# An antibody Fv variant series against a ubiquitin-like protease domain

The target was a ubiquitin-like protease family profile domain-containing protein.

Target sequence: MADARRTDFVFLPLNNAALGEQGTHWSLLFVDLRGSQPLAYHYDSSGGQNSALAQELAAKLGARLRPVLMAQQDNDYDCGVFVLDATRALTARLAEAEPPTGRPLHLDTLVADRQALLDRLSPHIGSGP

Starting Fv, numbered sequentially along each chain: VH: QVQLQESGPGLVKPSETLSLTCTVSGFSVLSSLLHWVRQAPGKGLEWLGVIQGDGITAYNTPFTSRLTISVDTSKNQFSLKLSSVTAADTAVYYCARTGPQDPEHWGQGTLVTVSS VL: EIVLTQSPDFQSVTPKEKVTITCRASQSVGSELHWYQQKPDQSPKLLIKHASILASGIPSRFSGSGSGTDFTLTINSLEAEDAATYYCQQHQDEVKTFGQGTKLEIK

Folding the sequences together gives this model.
Amino acid sequence: MADARRTDFVFLPLNNAALGEQGTHWSLLFVDLRGSQPLAYHYDSSGGQNSALAQELAAKLGARLRPVLMAQQDNDYDCGVFVLDATRALTARLAEAEPPTGRPLHLDTLVADRQALLDRLSPHIGSGP
Amino acid sequence: QVQLQESGPGLVKPSETLSLTCTVSGFSVLSSLLHWVRQAPGKGLEWLGVIQGDGITAYNTPFTSRLTISVDTSKNQFSLKLSSVTAADTAVYYCARTGPQDPEHWGQGTLVTVSS
Amino acid sequence: EIVLTQSPDFQSVTPKEKVTITCRASQSVGSELHWYQQKPDQSPKLLIKHASILASGIPSRFSGSGSGTDFTLTINSLEAEDAATYYCQQHQDEVKTFGQGTKLEIK
Repeated sequence: MADARRTDFVFLPLNNAALGEQGTHWSLLFVDLRGSQPLAYHYDSSGGQNSALAQELAAKLGARLRPVLMAQQDNDYDCGVFVLDATRALTARLAEAEPPTGRPLHLDTLVADRQALLDRLSPHIGSGP
Repeated sequence: QVQLQESGPGLVKPSETLSLTCTVSGFSVLSSLLHWVRQAPGKGLEWLGVIQGDGITAYNTPFTSRLTISVDTSKNQFSLKLSSVTAADTAVYYCARTGPQDPEHWGQGTLVTVSS
Repeated sequence: EIVLTQSPDFQSVTPKEKVTITCRASQSVGSELHWYQQKPDQSPKLLIKHASILASGIPSRFSGSGSGTDFTLTINSLEAEDAATYYCQQHQDEVKTFGQGTKLEIK
């Protein structure tokens, strides 16, 4: 059971920063390792801004890059919220069922909301069971 | 203010290509999911396809051989081409933008009639 | 293809009454279902996203519920302006589909 799922999927946040610079955009690379060649699904909430970076990293991983439909941000500062909410959504879908190999999990209707994310975090800050 | 406006010929002959353009203002097509939806007179809504600003597309299954959706970032436009049309393609065609935090934005729709 | 079946096809309703419209999916769509309103000669307007989230600017008399295969749109105190055709749309699949529509008329 644990052996079957421990190396199947990898979540890699990507930032467009060069070494020593402040990056301006985050995106998500979701790597499916189950097949004979890894598939790297790229989720970018700003028109594929990080596509070249994603291709470079996919090549280093020996993975074939697959850009995937994702909800697009309306401003220039919420990409981090999109990455976090995308990770939540993908994790929840994987917990329900594994998708067929080679079938991307699209996020074109993802709910990415800074206030909703903050609200979800507030009850867990400063207290535990 | 966000606005979408469909444009193109209102009459197309059978077997020809239906071509429509949606002009977008108030946001960039590069940061959008852009849809085409149609509605035959007196009928329900039919989703045709979507394009992400970087060119990633998905098409409704019956249309995969006839439909092309494309984006022109320099004009902030996206377009639809539907080849080999018949009378069954007569409809009001809507363009729409979806976003995670905004209301959806729809064009007013444009009627395209396929007739000899 | 995921088929959405709405009930009823049409309904004549009295203002101030509660109205319920249902949508049934041929396979589970989780919570990935939208509701749209379309008035005559107008573009569709998003009412409810992700089964239960009220879209921006939509009056609170509208609500949505359900998950999996069975979904409900509720109008708690019908107004005359709510006369329209209502569509459900699933977005679980990459290819989106709409229900056939439910037309509401005012008595």

The structures and binding effects reported here, however plausible, were computed rather than measured.

## Round 1: H:Q52H

The substitution H:Q52H in CDR-H2 was predicted to reduce target engagement sharply (H: and L: mark the binder's heavy and light chains; target residues have no prefix). The glutamine had rested against L69 and Q72, hydrogen-bonding to Q72 and the M70 backbone. The variant could not be placed reliably, perhaps because a rigid ring could not reproduce those bonds, and the starting design was retained.

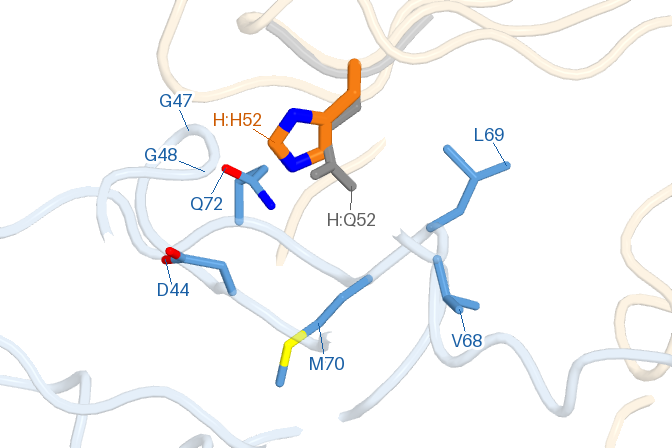
H:Q52H near L69, M70 and Q72, with the old side chain gray, the new one orange and target residues blue. The close-ups each come from a single predicted structure, whose polar contacts are dashed; only those that persist from model to model count as bonds in the text.

## Round 2: H:L30G, H:L33D and L:E94R

With H:L30G, H:L33D and L:E94R, the binder was predicted to grip far worse. In CDR-H1, H:L30 had grazed G47 and Q72 while H:L33 lay against D108; in CDR-L3, the L:E94 backbone had bonded to target H106. No dependable binding mode emerged. An aspartate beside D108 may have been repelled, although that substitution was not tested alone.

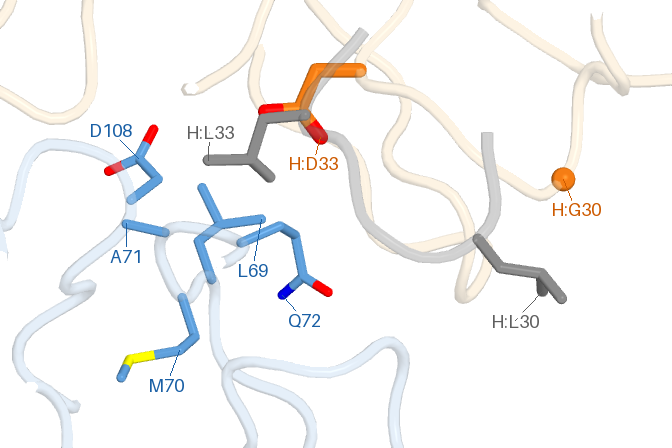
H:L33D and H:L30G with target M70, Q72 and D108.

## Round 3: H:S31R

Predicted binding of the H:S31R variant showed a large gain over the starting design. This CDR-H1 serine had only skimmed Q72 and Q73. Arginine lay along S46, hydrogen-bonded to the N75 backbone and formed a salt bridge with D76, while H:L30 settled against G47. Its length and positive charge apparently suited this acidic loop, and it was carried forward.

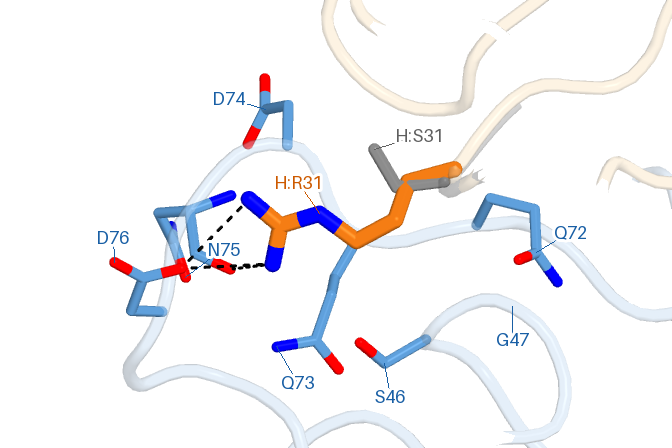
H:S31R beside target S46, N75 and D76.

## Round 4: H:R31G

H:R31G greatly reduced modelled engagement relative to the best design so far. Glycine, like serine, merely brushed Q72 and Q73. The arginine's contacts with S46, N75 and D76 vanished, as did the packing of H:L30 against G47. A backbone hydrogen bond from L:D93 to target H106 was evidently too little to compensate.

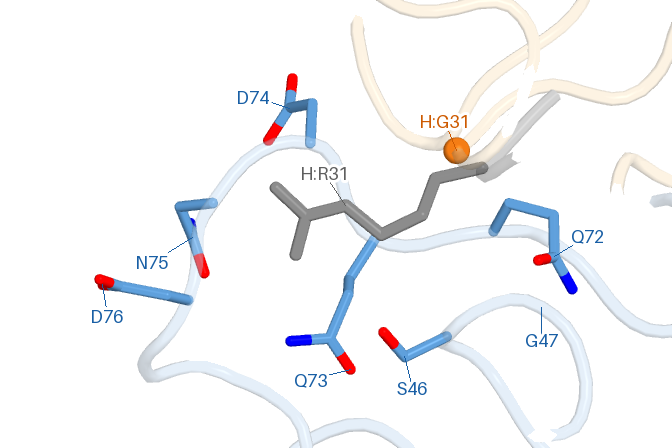
H:R31G beside target Q72, Q73 and D76.

## Round 5: H:F27S, H:R31L and L:K96Y

With H:F27S, H:R31L and L:K96Y, the expected grip was much weaker. H:F27 in CDR-H1 had made no lasting contact, but H:R31 and the CDR-L3 residue L:K96 had formed salt bridges with D76 and D108, respectively. The variant's placement was uncertain. Removing two positive partners of an acidic surface was a plausible cause, though the individual effects could not be separated.

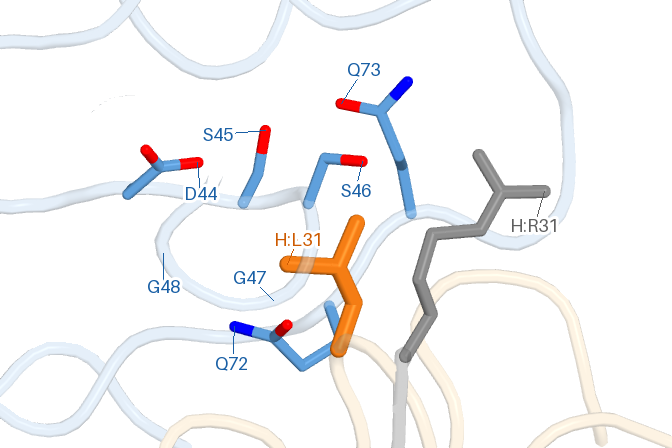
H:R31L, overlaid on the earlier design's pose, near target S46, G47 and Q72.

## Round 6: H:Q52S, H:D54H and L:H91Y

Combining H:Q52S, H:D54H and L:H91Y gave a large loss in computed binding. All three original residues had made hydrogen bonds: H:Q52 to M70 and Q72, its CDR-H2 neighbour H:D54 to the G48 backbone, and L:H91 in CDR-L3 to T109. Without a trustworthy model of the new complex, no single substitution could be blamed.

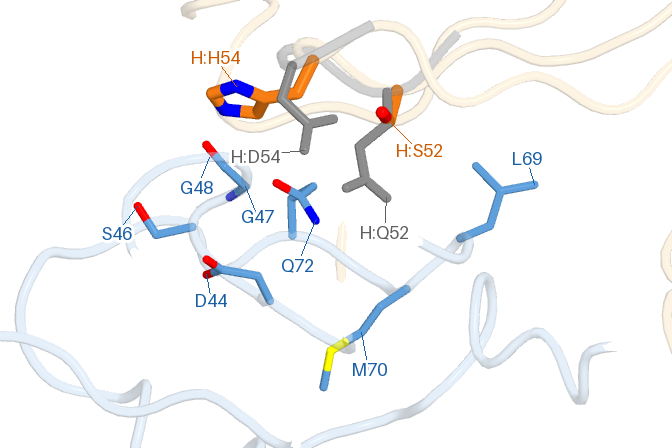
H:D54H and H:Q52S near target G48, M70 and Q72.

## Round 7: H:R31H, H:Q52D and H:D54Y

Together, H:R31H, H:Q52D and H:D54Y lowered predicted engagement steeply. They replaced the partners of D76, Q72 and G48, and the complex was again poorly defined. Histidine is shorter than arginine and mostly neutral, while aspartate lacks glutamine's hydrogen-bond donor, so several polar contacts may have failed at once.

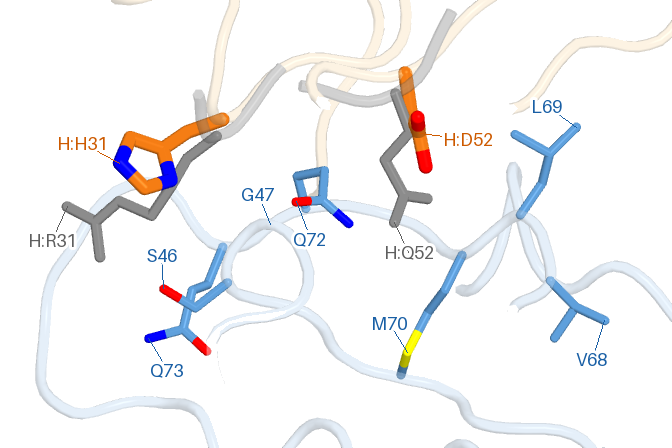
H:R31H and H:Q52D near target S46, M70 and Q72.

## Round 8: H:S32D

With H:S32D, the binder was modelled as holding the target far less well. This CDR-H1 serine had scarcely reached Q72, yet the variant had no reliable bound arrangement. So slight a contact did not explain the loss; the added charge may have disturbed the loop or opposed the acidic target.

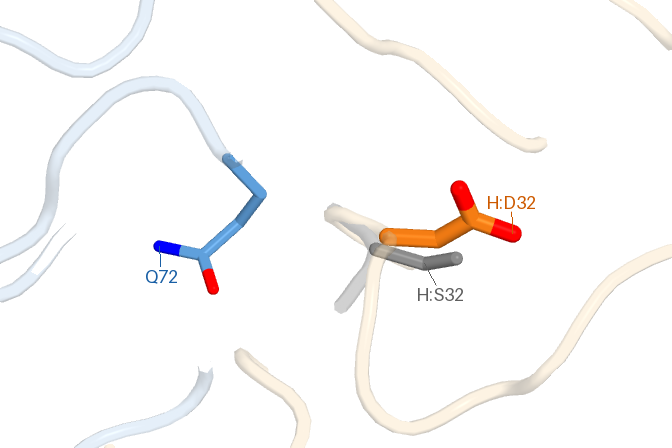
H:S32D beside target Q72.

## Round 9: H:L30N, H:L33P and H:D54S

For the variant carrying H:L30N, H:L33P and H:D54S, the result was a large predicted loss of binding. Proline still met D108, but H:N30 and H:S54 made no steady contact where their predecessors had met G47. H:R31 also lost its bonds to N75 and D76, and L:E94 its backbone bond to target H106. These indirect losses suggested a reshaped CDR-H1, possibly owing to proline's constrained backbone.

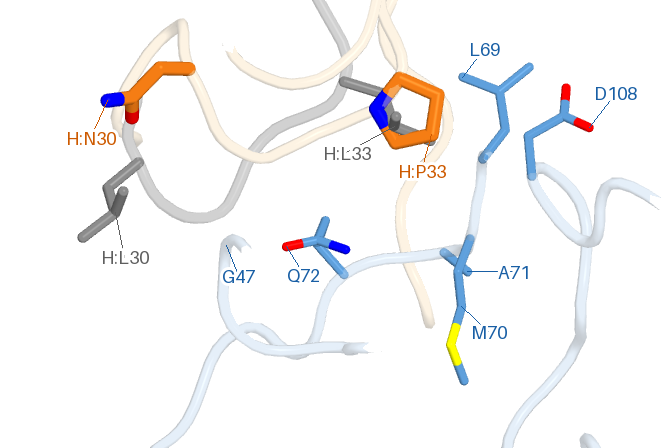
H:L33P and H:L30N with target G47, Q72 and D108.

## Round 10: L:D93T

L:D93T left predicted engagement comparable to that of the best design so far. Both side chains only brushed target H106, suggesting a tolerant position in CDR-L3. L:E94 gained a contact with L69 to no evident benefit, and the substitution was not kept.

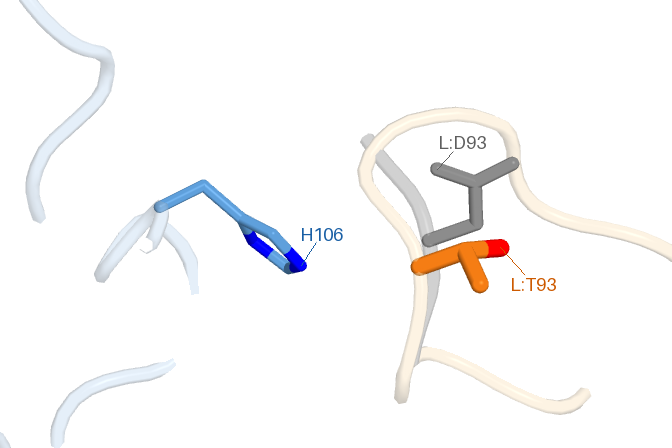
L:D93T beside target H106.

## Round 11: L:E32D

With L:E32D, the binder was expected to grip about as well as before. The CDR-L1 glutamate had touched T109 lightly, whereas the shorter aspartate made no persistent contact. That touch apparently contributed little here, and glutamate was retained.

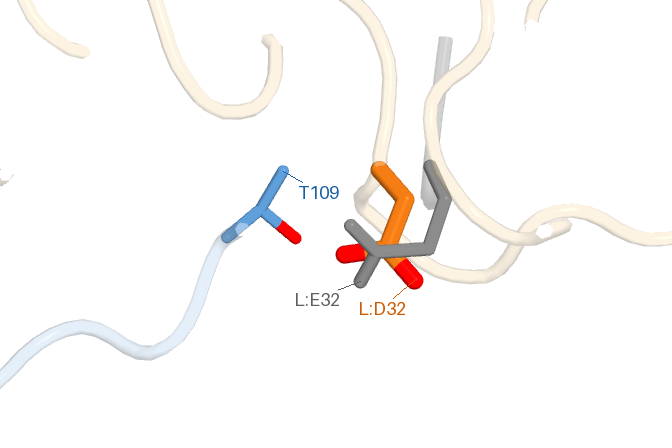
L:E32D beside target T109.

## Round 12: H:D54S, H:I56V and H:D102K

Computed binding with H:D54S, H:I56V and H:D102K showed a gain over the best design so far. In CDR-H2, H:S54 kept contact with G47 but not G48, and H:V56 covered P67, V68 and L69 as isoleucine had. In CDR-H3, H:D102 had sat near the like-charged D74, against which lysine now packed. H:Q101 gained hydrogen bonds to D78 and the D74 backbone, and H:P100 reached A71, although H:Q52 lost L69 and L:E94 lost its backbone bond to target H106.

Relief of charge repulsion was a reasonable explanation, but no variant isolated it. All three substitutions were carried forward.

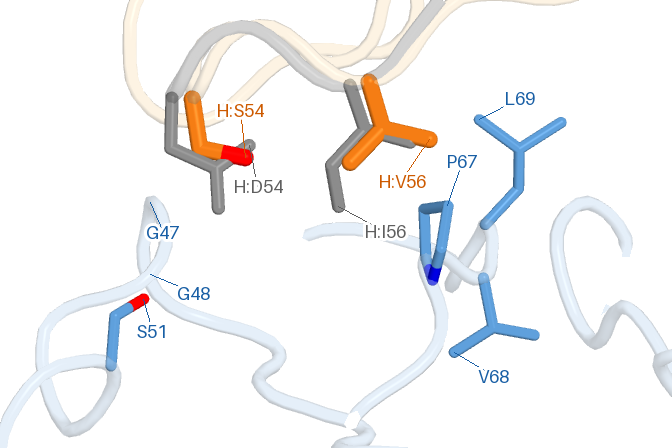
H:I56V and H:D54S near target G47, P67, V68 and L69.

## Round 13: H:K102H

H:K102H improved predicted engagement further and was kept. Histidine lay against D74 as lysine had, suggesting that a full positive charge was unnecessary there. The contacts did not explain the gain, since L:H50 and L:H91 both lost hydrogen bonds to T109.

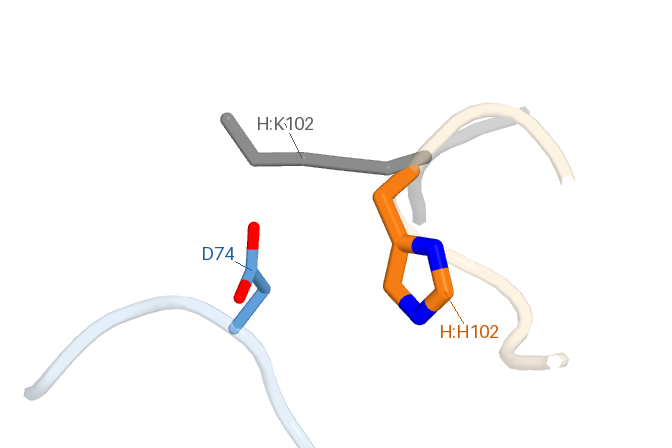
H:K102H beside target D74.

## Round 14: L:K96Y

With L:K96Y alone, the modelled grip was weaker. The salt bridge to D108 became a hydrogen bond, and H:Q52 regained contact with L69. A neutral hydroxyl seemed a poorer partner for this carboxylate than a charged amine, and lysine stayed.

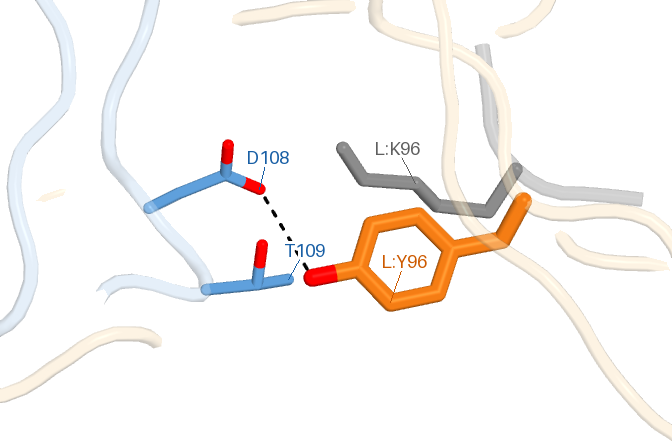
L:K96Y near target D108 and T109.

## Round 15: H:L33I

Predicted binding of the H:L33I variant was on a par with the best design so far. Isoleucine preserved the contact with D108 and added one with Q72, while H:Q101 packed against D74. The two aliphatic isomers appeared interchangeable despite these additions, and leucine was retained.

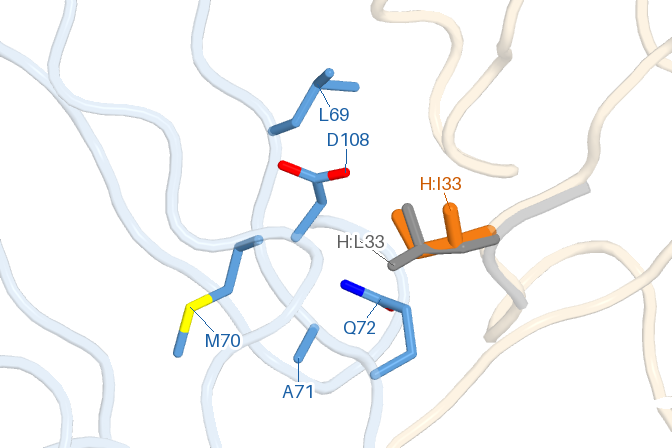
H:L33I near target Q72 and D108.

## Round 16: H:R97N

H:R97N strongly reduced computed engagement and was not kept. The CDR-H3 arginine had formed a salt bridge with D74, whereas the shorter, neutral asparagine made no stable contact. H:F27 and H:R31 now met D74, but H:R31 gave up S46 and N75, and L:H50 left V111. This rearrangement apparently could not replace the charge pair.

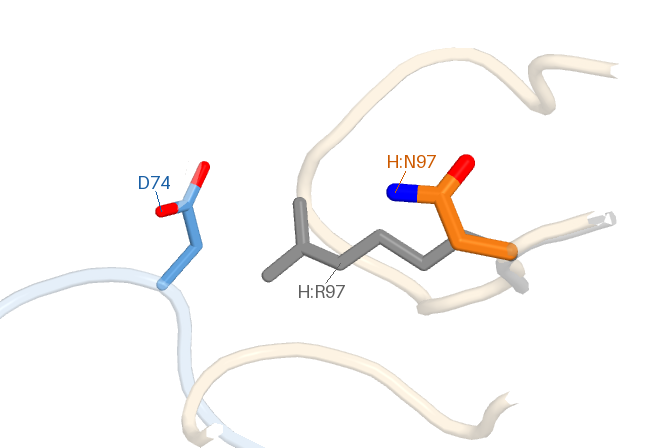
H:R97N beside target D74.

## The design carrying H:S31R, H:D54S, H:I56V and H:D102H

The best design overall came from round 13. It had a confidently modelled interface and was predicted to bind far better than the starting Fv.

Final sequence: VH: QVQLQESGPGLVKPSETLSLTCTVSGFSVLRSLLHWVRQAPGKGLEWLGVIQGSGVTAYNTPFTSRLTISVDTSKNQFSLKLSSVTAADTAVYYCARTGPQHPEHWGQGTLVTVSS VL: EIVLTQSPDFQSVTPKEKVTITCRASQSVGSELHWYQQKPDQSPKLLIKHASILASGIPSRFSGSGSGTDFTLTINSLEAEDAATYYCQQHQDEVKTFGQGTKLEIK

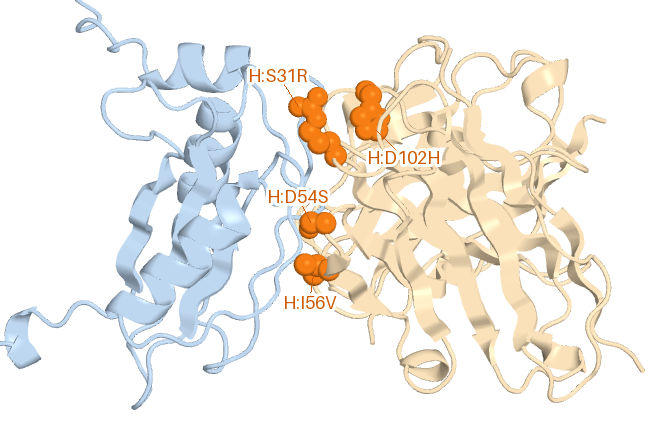
The final complex, with the target pale blue, the binder pale orange and side chains differing from the start as orange spheres.

The predictions favored long, positive side chains facing the target's loop aspartates: H:R31 at D76, H:R97 at D74 and L:K96 at D108. They also favored glutamine at H:52, whose amide bonded to the M70 backbone. Replacing any of these alone weakened predicted binding. Beside D74, histidine at H:102 was preferred to lysine.

Around these positions, H:33 accepted leucine or isoleucine, and an aliphatic residue at H:56 covered P67 to L69. H:P100 and H:Q101 lay against the helical F82, and L:H50 and L:H91 against V111 and T109, although none was varied alone. L:32 and L:93 tolerated the substitutions tried. The predictions argued against removing the salt bridges or placing aspartate at H:32 and, less certainly because other substitutions came with them, against aspartate at H:102 and aspartate or proline at H:33.